Mutating a nanobody against a UPF0033 domain

The surface this nanobody covered was a largely helical patch on a UPF0033 domain-containing protein from Actinomycetes. It combined a loop proline with nonpolar helix residues, among them valine, isoleucine, tryptophan and methionine, and also held a few aspartates and arginines.

Target sequence: MSHVVDARGKRCPLPVIMLAKLAANQPPGTRIEVLADDPAAAVDIPAWCRMRGHTFVAAAGDAYTVELKG

Starting nanobody: QVQLVESGGGMVQPGGSLRLSCAASGFDFDFYAMAWVRRAPGKGPEWVSTINFDGSTTYYADSVKGRFTISRDNAKNTLYLQMNSLKPEDTALYYCARGFGLERGRTLRELDYWGQGTQVTVSS

The predicted pose of the binder on its target:
Amino acid sequence: MSHVVDARGKRCPLPVIMLAKLAANQPPGTRIEVLADDPAAAVDIPAWCRMRGHTFVAAAGDAYTVELKG
Amino acid sequence: QVQLVESGGGMVQPGGSLRLSCAASGFDFDFYAMAWVRRAPGKGPEWVSTINFDGSTTYYADSVKGRFTISRDNAKNTLYLQMNSLKPEDTALYYCARGFGLERGRTLRELDYWGQGTQVTVSS
Repeated sequence: MSHVVDARGKRCPLPVIMLAKLAANQPPGTRIEVLADDPAAAVDIPAWCRMRGHTFVAAAGDAYTVELKG
Repeated sequence: QVQLVESGGGMVQPGGSLRLSCAASGFDFDFYAMAWVRRAPGKGPEWVSTINFDGSTTYYADSVKGRFTISRDNAKNTLYLQMNSLKPEDTALYYCARGFGLERGRTLRELDYWGQGTQVTVSS
């Protein structure tokens, strides 16, 4: 089952806050796709990944893929 | 509702020290970069310092480097500014301000909520 956070229409840092809340309930290795159209998400999502030790996998358009530490 | 309440201002002699605090409420404090901005009498606002969301990165205006230290306590939702070796030109109303997102807040255009300010007066 894929995990998707739809944060389009939300200004940063809300996409990251929503990502963090979902991530707290997921096992290591879970992949999460974040949909965000605020340009700041390109900075904030990787910064959150660095802080938490998660992997920033990819960005394409409004979609950002992260993989939880595990 | 976003609230930022500064405190710790006062009158000190040149060479003195003050520690400013900013109590934050109404938002997820630990997901935001935070900044200090000051407004000297008759002047426009001047960016002083910024700290990123987790405190790992700090930035300072050249005029305060080596004298001021920004810090934060995310467990207490509080931002701090330790001001040492104060000079008369540091006299200003000091504002706590919230940045856009985790990292931004190094220019005035990147700050969306401001507190009421706390007065710092440095005079002999």

All structures and outcomes here came from computer prediction, and none were measured. Residues are numbered sequentially along each chain, without an antibody numbering scheme. Each candidate was made from the template, meaning the best design so far, which at first was the starting nanobody.

1. F31D replaced a phenylalanine in CDR1, the binder's first recognition loop, that lay against the target's Pro13, Val16, Ile17 and Ala20. The predicted interaction lost a great deal of strength against the template. No reliable binding pose emerged, probably because a small, charged aspartate was a poor cover for that nonpolar patch.

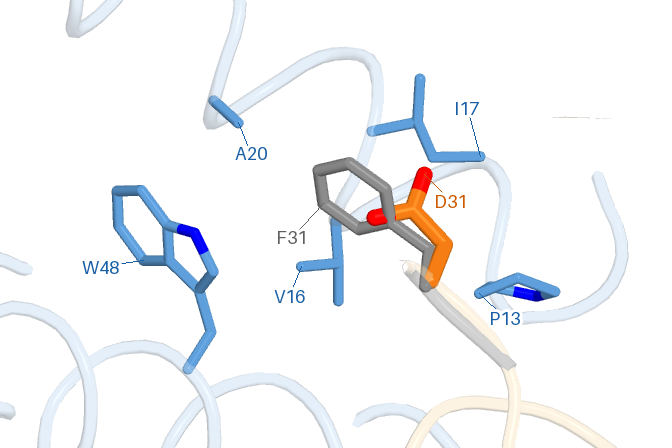
F31D laid onto the template's pose, with the old side chain in gray, the new one in orange, and target Pro13, Val16, Ile17, Ala20 and Trp48 in blue. The close-ups each come from a single predicted structure, whose polar contacts are dashed; the text goes by what most predictions agree on, which may be fewer bonds.

2. Y32A/F100Y/L102N changed CDR1's Tyr32, which rested on target Pro13, and two CDR3 residues. Of these, Phe100 grazed target Arg11, while Leu102 sat against target Val16, Asp44 and Trp48, with a backbone hydrogen bond to Asp44. Together the mutations made the nanobody a far poorer binder in the prediction. It could not be placed with confidence. Lost nonpolar contact was a plausible cause, though no single mutation could be blamed.

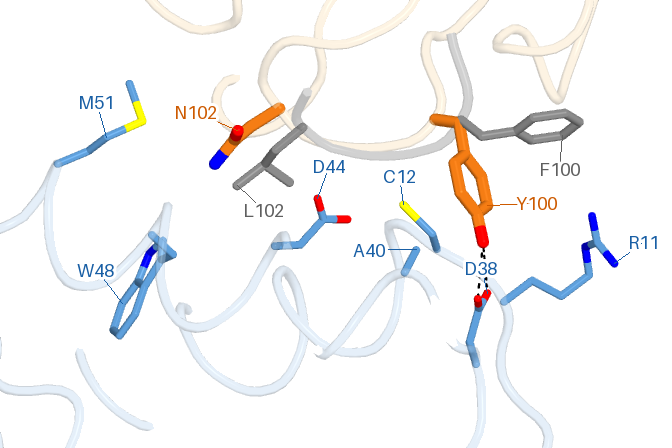
L102N and F100Y, with target residues including Arg11, Asp44 and Trp48.

3. T57R altered a CDR2 threonine that had no stable contact with the target. It improved predicted binding, and this candidate became the template. The new arginine lay near target Arg50, where like charges should repel, so the contacts did not explain the gain.

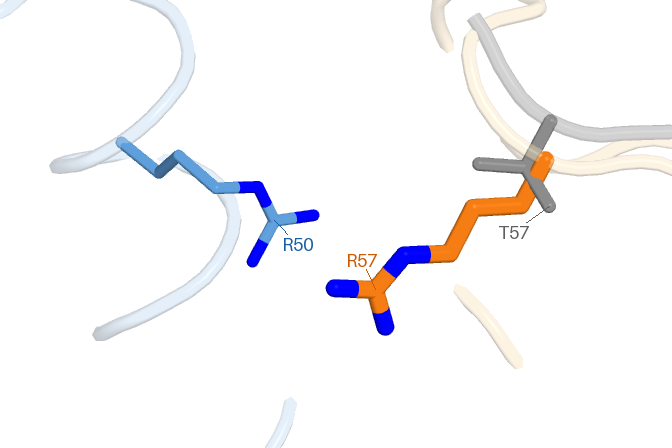
T57R, with target Arg50.

4. R57S exchanged that arginine, the neighbor of target Arg50, for a small polar residue. The modelled interaction lost strength against the template. Serine made no lasting contact, and the binder's Glu103 came away from target Ala47, hinting at an indirect effect on how CDR3 sat.

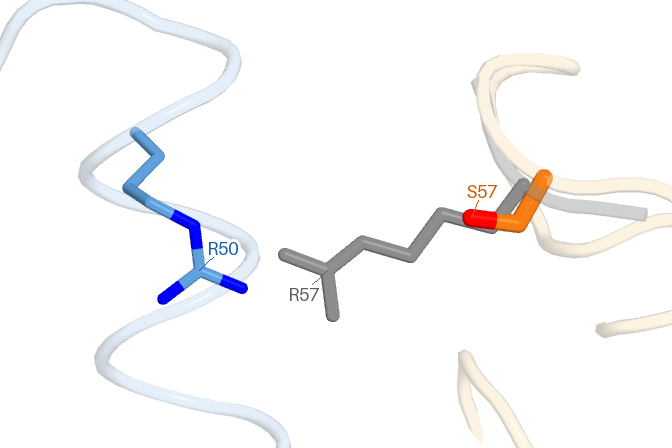
R57S, with target Arg50.

5. Y32K put lysine in place of the tyrosine on target Pro13. The nanobody was predicted to be a much poorer binder than the template. No dependable pose was found. Aromatic rings stack well on proline, and a flexible, charged chain probably could not supply the same flat face.

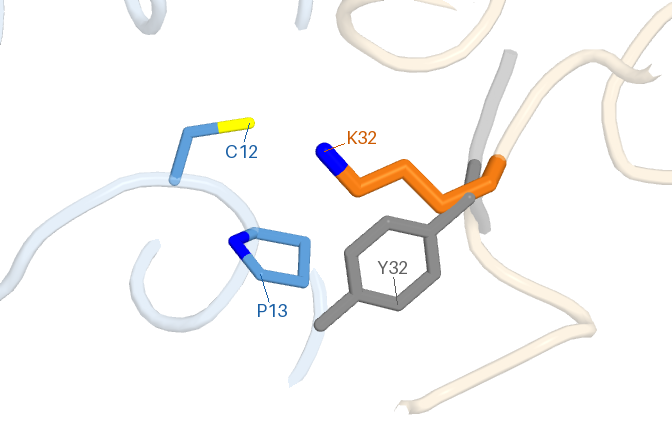
Y32K, with target Cys12 and Pro13.

6. R57E reversed the charge of the binder residue near target Arg50. Its computed effect was to reduce binding sharply. The glutamate formed no steady contact, despite the opposite charge on offer, and the binder's Glu103 lost touch with target Val43. Simple charge pairing evidently did not describe this position.

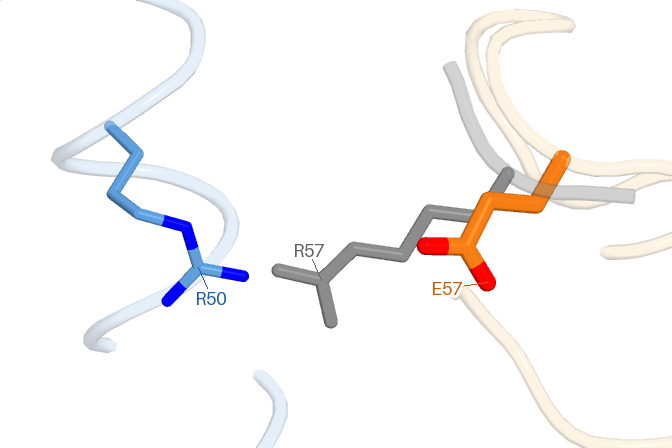
R57E, with target Arg50.

7. R57L swapped the same arginine, close to target Arg50, for a nonpolar side chain. The predicted interaction was far weaker than the template's, and the pose was uncertain. Arginine had now outperformed threonine, serine, glutamate and leucine, so it stayed, although the reason for its advantage remained unclear.

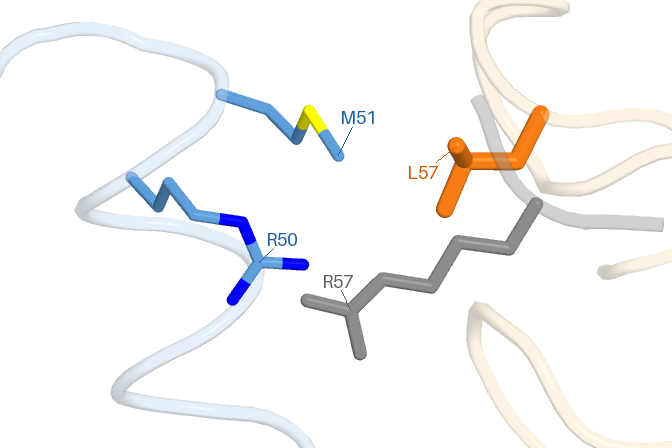
R57L, with target Arg50 and Met51.

8. D28L replaced a CDR1 aspartate that leaned on target Ile17. This made the nanobody a better predicted binder, and the mutation joined T57R in the template. Leucine kept the Ile17 contact, and the binder's Arg104 gained one with target Ala40. A hydrocarbon side chain probably suited isoleucine better than a carboxylate, which is costly to shield from water.

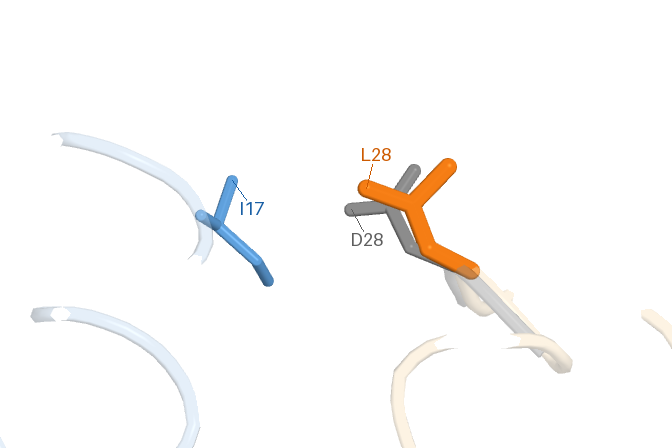
D28L, with target Ile17.

9. N52I changed a CDR2 asparagine with no consistent target contact. It greatly reduced modelled binding relative to the template. Isoleucine made no consistent contact either, which left the loss unexplained by the interface; an effect on loop shape was one possibility.

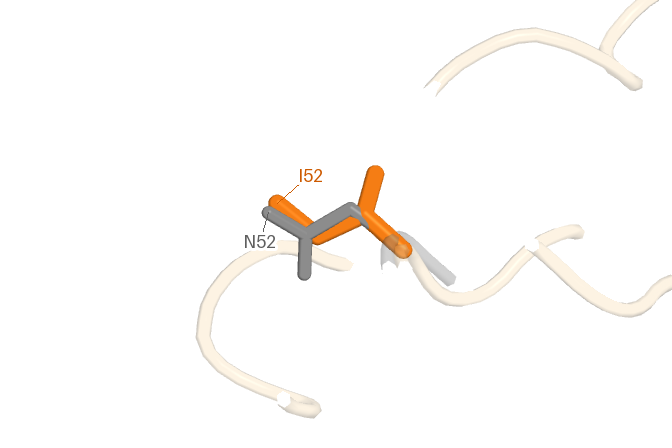
N52I, with no target residue close enough to draw.

10. F53L/D54W/G101W altered CDR2's Phe53, which touched target Ala47 and Met51, its neighbor Asp54, also on Met51, and CDR3's Gly101, which brushed target Cys12, Pro13 and Asp44. The computed interaction lost much of its strength. There was no trustworthy pose. Two bulky tryptophans may have crowded the interface, but their effects could not be separated from the loss of the phenylalanine.

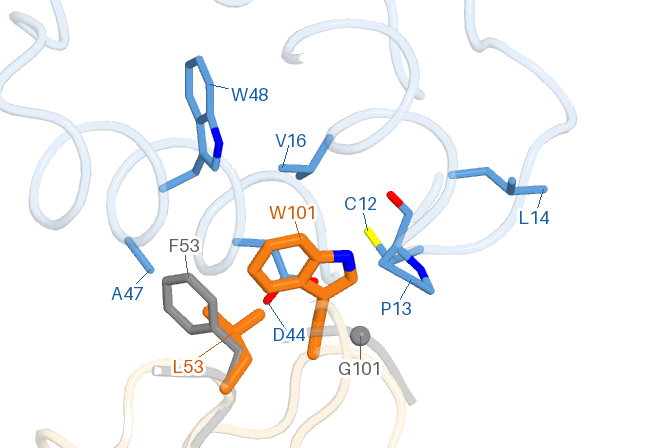
G101W and F53L laid onto the template's pose, with target residues including Cys12, Pro13, Asp44 and Ala47.

11. E110D shortened a CDR3 glutamate that did not steadily touch the target. The result was predicted to be an equivalent binder, and the template was left unchanged. Aspartate also stayed out of contact, so keeping the charge while trimming one carbon probably disturbed little.

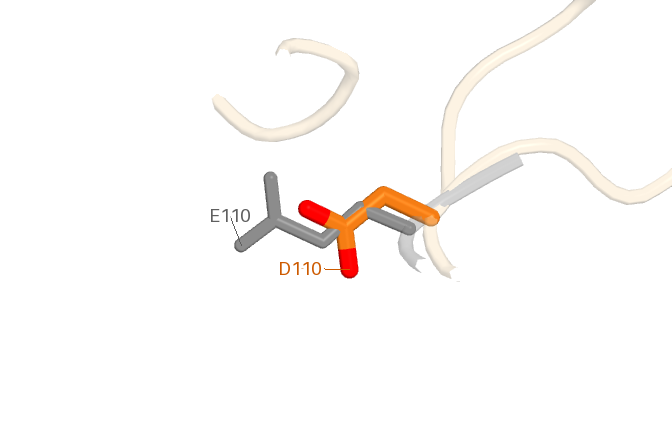
E110D, with no target residue close enough to draw.

12. E103Q removed the charge from a CDR3 glutamate that, in this template, lay against target Val43 and Ala47, made a backbone hydrogen bond to Asp44 and formed a salt bridge with Arg50. The mutation reduced predicted binding. Glutamine hydrogen-bonded to Asp44 and the backbone of Val43, but the salt bridge was gone, a likely reason for the decline. The binder's Asp54 also left target Met51, and its Arg57 was no longer near target Arg50.

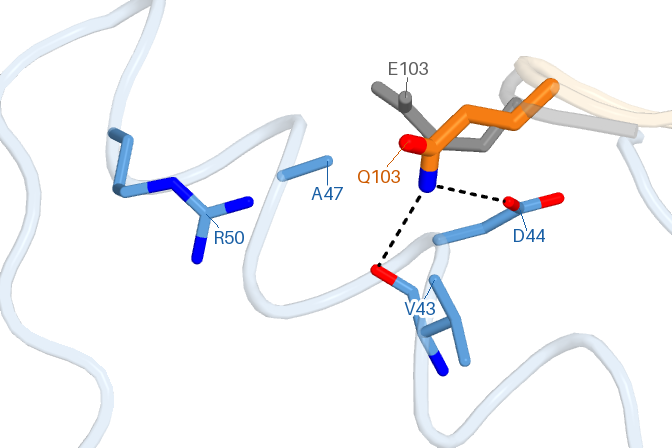
E103Q, with target Val43, Asp44, Ala47 and Arg50.

13. Y32S traded the tyrosine on target Pro13 for a much smaller residue that also bore a hydroxyl. The modelled interaction fell far below the template's strength. No convincing pose remained, suggesting that a hydroxyl without the ring was not enough.

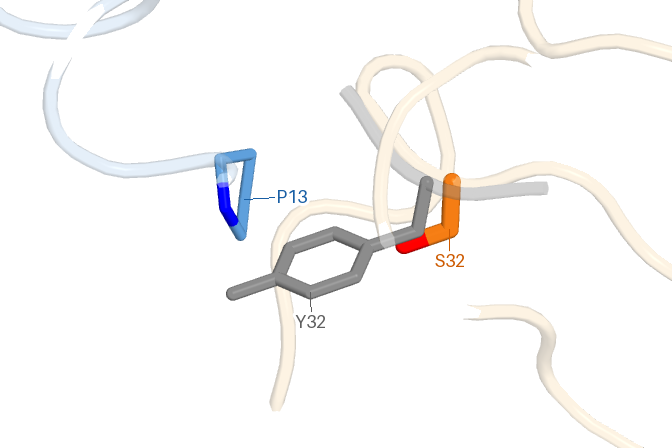
Y32S, with target Pro13.

14. N52I/F100S/E110D combined two earlier mutations, both at positions without steady target contact, with the replacement of Phe100, which skimmed target Arg11 and Cys12. The trio made the nanobody a better binder in the prediction, and all three entered the template. Ser100 lightly touched target Arg11, Cys12 and Pro13, while Ile52 and Asp110 stayed out of contact. The binder's Asp54, Leu102 and Glu103 lost contacts with target Met51, Pro13 and Ala47, respectively, so the interface offered no clear explanation. Since N52I alone had been very harmful and E110D neutral, F100S presumably mattered, by itself or in combination, but it was never tried alone.

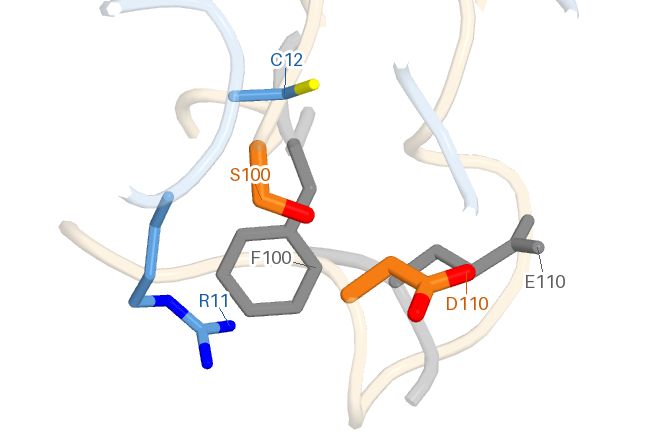
F100S and E110D, with target Arg11 and Cys12.

15. L28R/F53Y/L102V changed three nonpolar binder residues: Leu28 on target Ile17, Phe53 on Ala47 and Met51, and Leu102 on Val16, Asp44 and Trp48. The effect on computed binding was a steep reduction. The candidate had no well-defined pose. A charge beside Ile17, an added hydroxyl near Met51 or a shorter reach toward Trp48 could each have contributed.

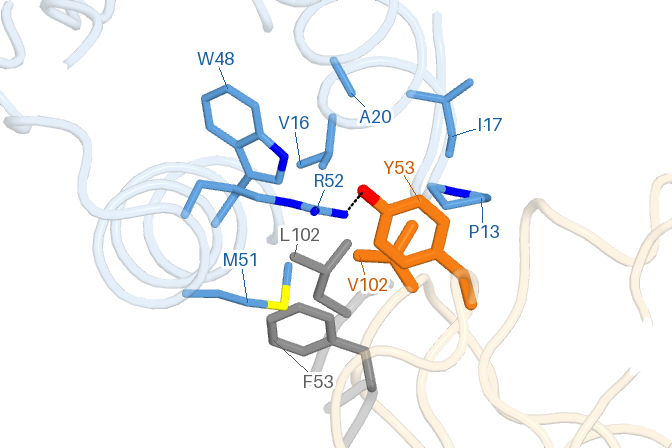
L102V and F53Y, with target residues including Val16, Trp48 and Met51.

16. Y32R/G101A/E103D replaced the tyrosine on target Pro13, the glycine grazing target Cys12, Pro13 and Asp44, and the glutamate that engaged target Val43, Asp44 and Arg50. The predicted interaction weakened greatly against the template. Its geometry was unreliable. Losing the ring fitted the earlier results at binder position 32, though a stiffer loop or a shorter acid may also have hurt.

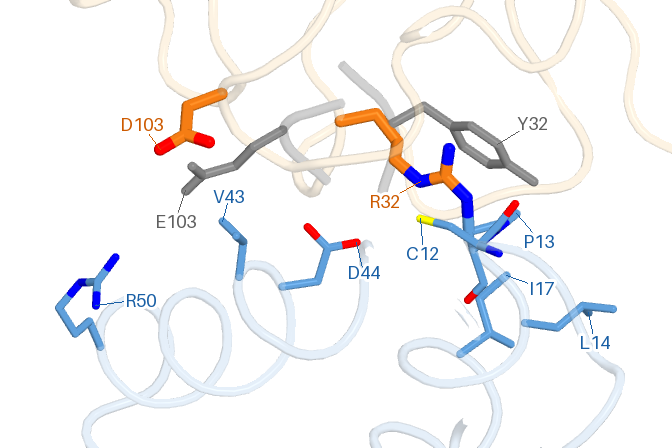
E103D and Y32R, with target residues including Pro13, Val43, Asp44 and Arg50.

17. Y32M gave target Pro13 a flexible, nonpolar partner in place of the binder's tyrosine. This made the nanobody a far poorer predicted binder, with no credible pose. Taken with lysine and serine, methionine suggested that the site needed the shape of the ring, and that nonpolar character alone fell short.

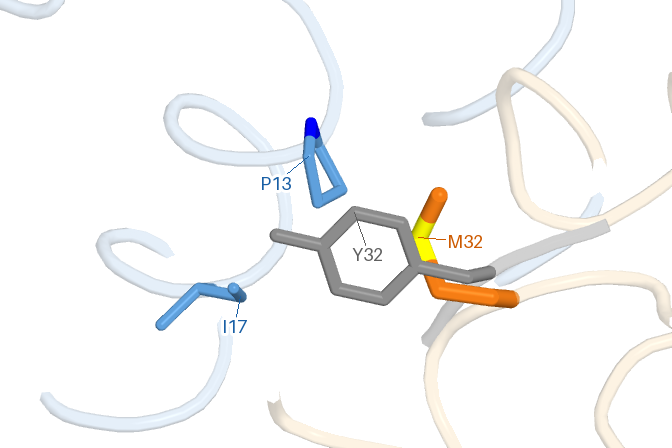
Y32M, with target Pro13 and Ile17.

18. T107S removed a methyl group from a CDR3 threonine with no regular target contact. It did essentially nothing to modelled binding and was not carried forward. Serine likewise stayed clear of the target, which was probably why it made so little difference.

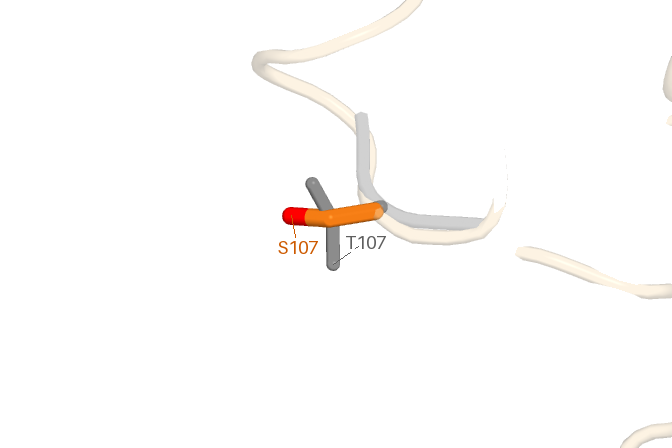
T107S, with no target residue close enough to draw.

The best design was candidate 14, carrying D28L/N52I/T57R/F100S/E110D. It was predicted to bind far better than the starting nanobody, and its interface was modelled with confidence.

Final nanobody: QVQLVESGGGMVQPGGSLRLSCAASGFLFDFYAMAWVRRAPGKGPEWVSTIIFDGSRTYYADSVKGRFTISRDNAKNTLYLQMNSLKPEDTALYYCARGSGLERGRTLRDLDYWGQGTQVTVSS

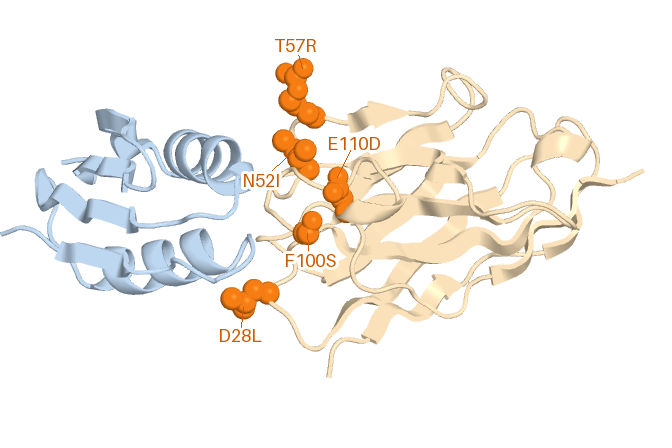
The whole final complex, with the target in pale blue, the binder in pale orange, and the side chains changed by D28L/N52I/T57R/F100S/E110D as orange spheres.

Against this target, the predictions favored a nonpolar and aromatic CDR1: Leu28 on target Ile17, Phe31 across target Pro13, Val16, Ile17 and Ala20, and Tyr32 on target Pro13. The binder's Phe53 covered target Ala47 and Met51, and its Leu102 covered target Val16, Asp44 and Trp48. Both looked worth keeping, as did the binder's small Gly101, although these three were only ever changed alongside other residues.

Among the charged positions, the predictions favored glutamate at binder position 103, paired with target Arg50. The binder's Arg104, never mutated, ended up salt-bridged to target Asp38 and touching Ala40, despite lying near target Arg11. Arginine at binder position 57 and the N52I/F100S/E110D set were also favored, for reasons the contacts did not reveal. The changes to avoid, by the same predictions, were aspartate against the nonpolar patch around target Ile17, loss of the rings at binder positions 31 and 32, neutralizing the binder's Glu103, and making N52I on its own.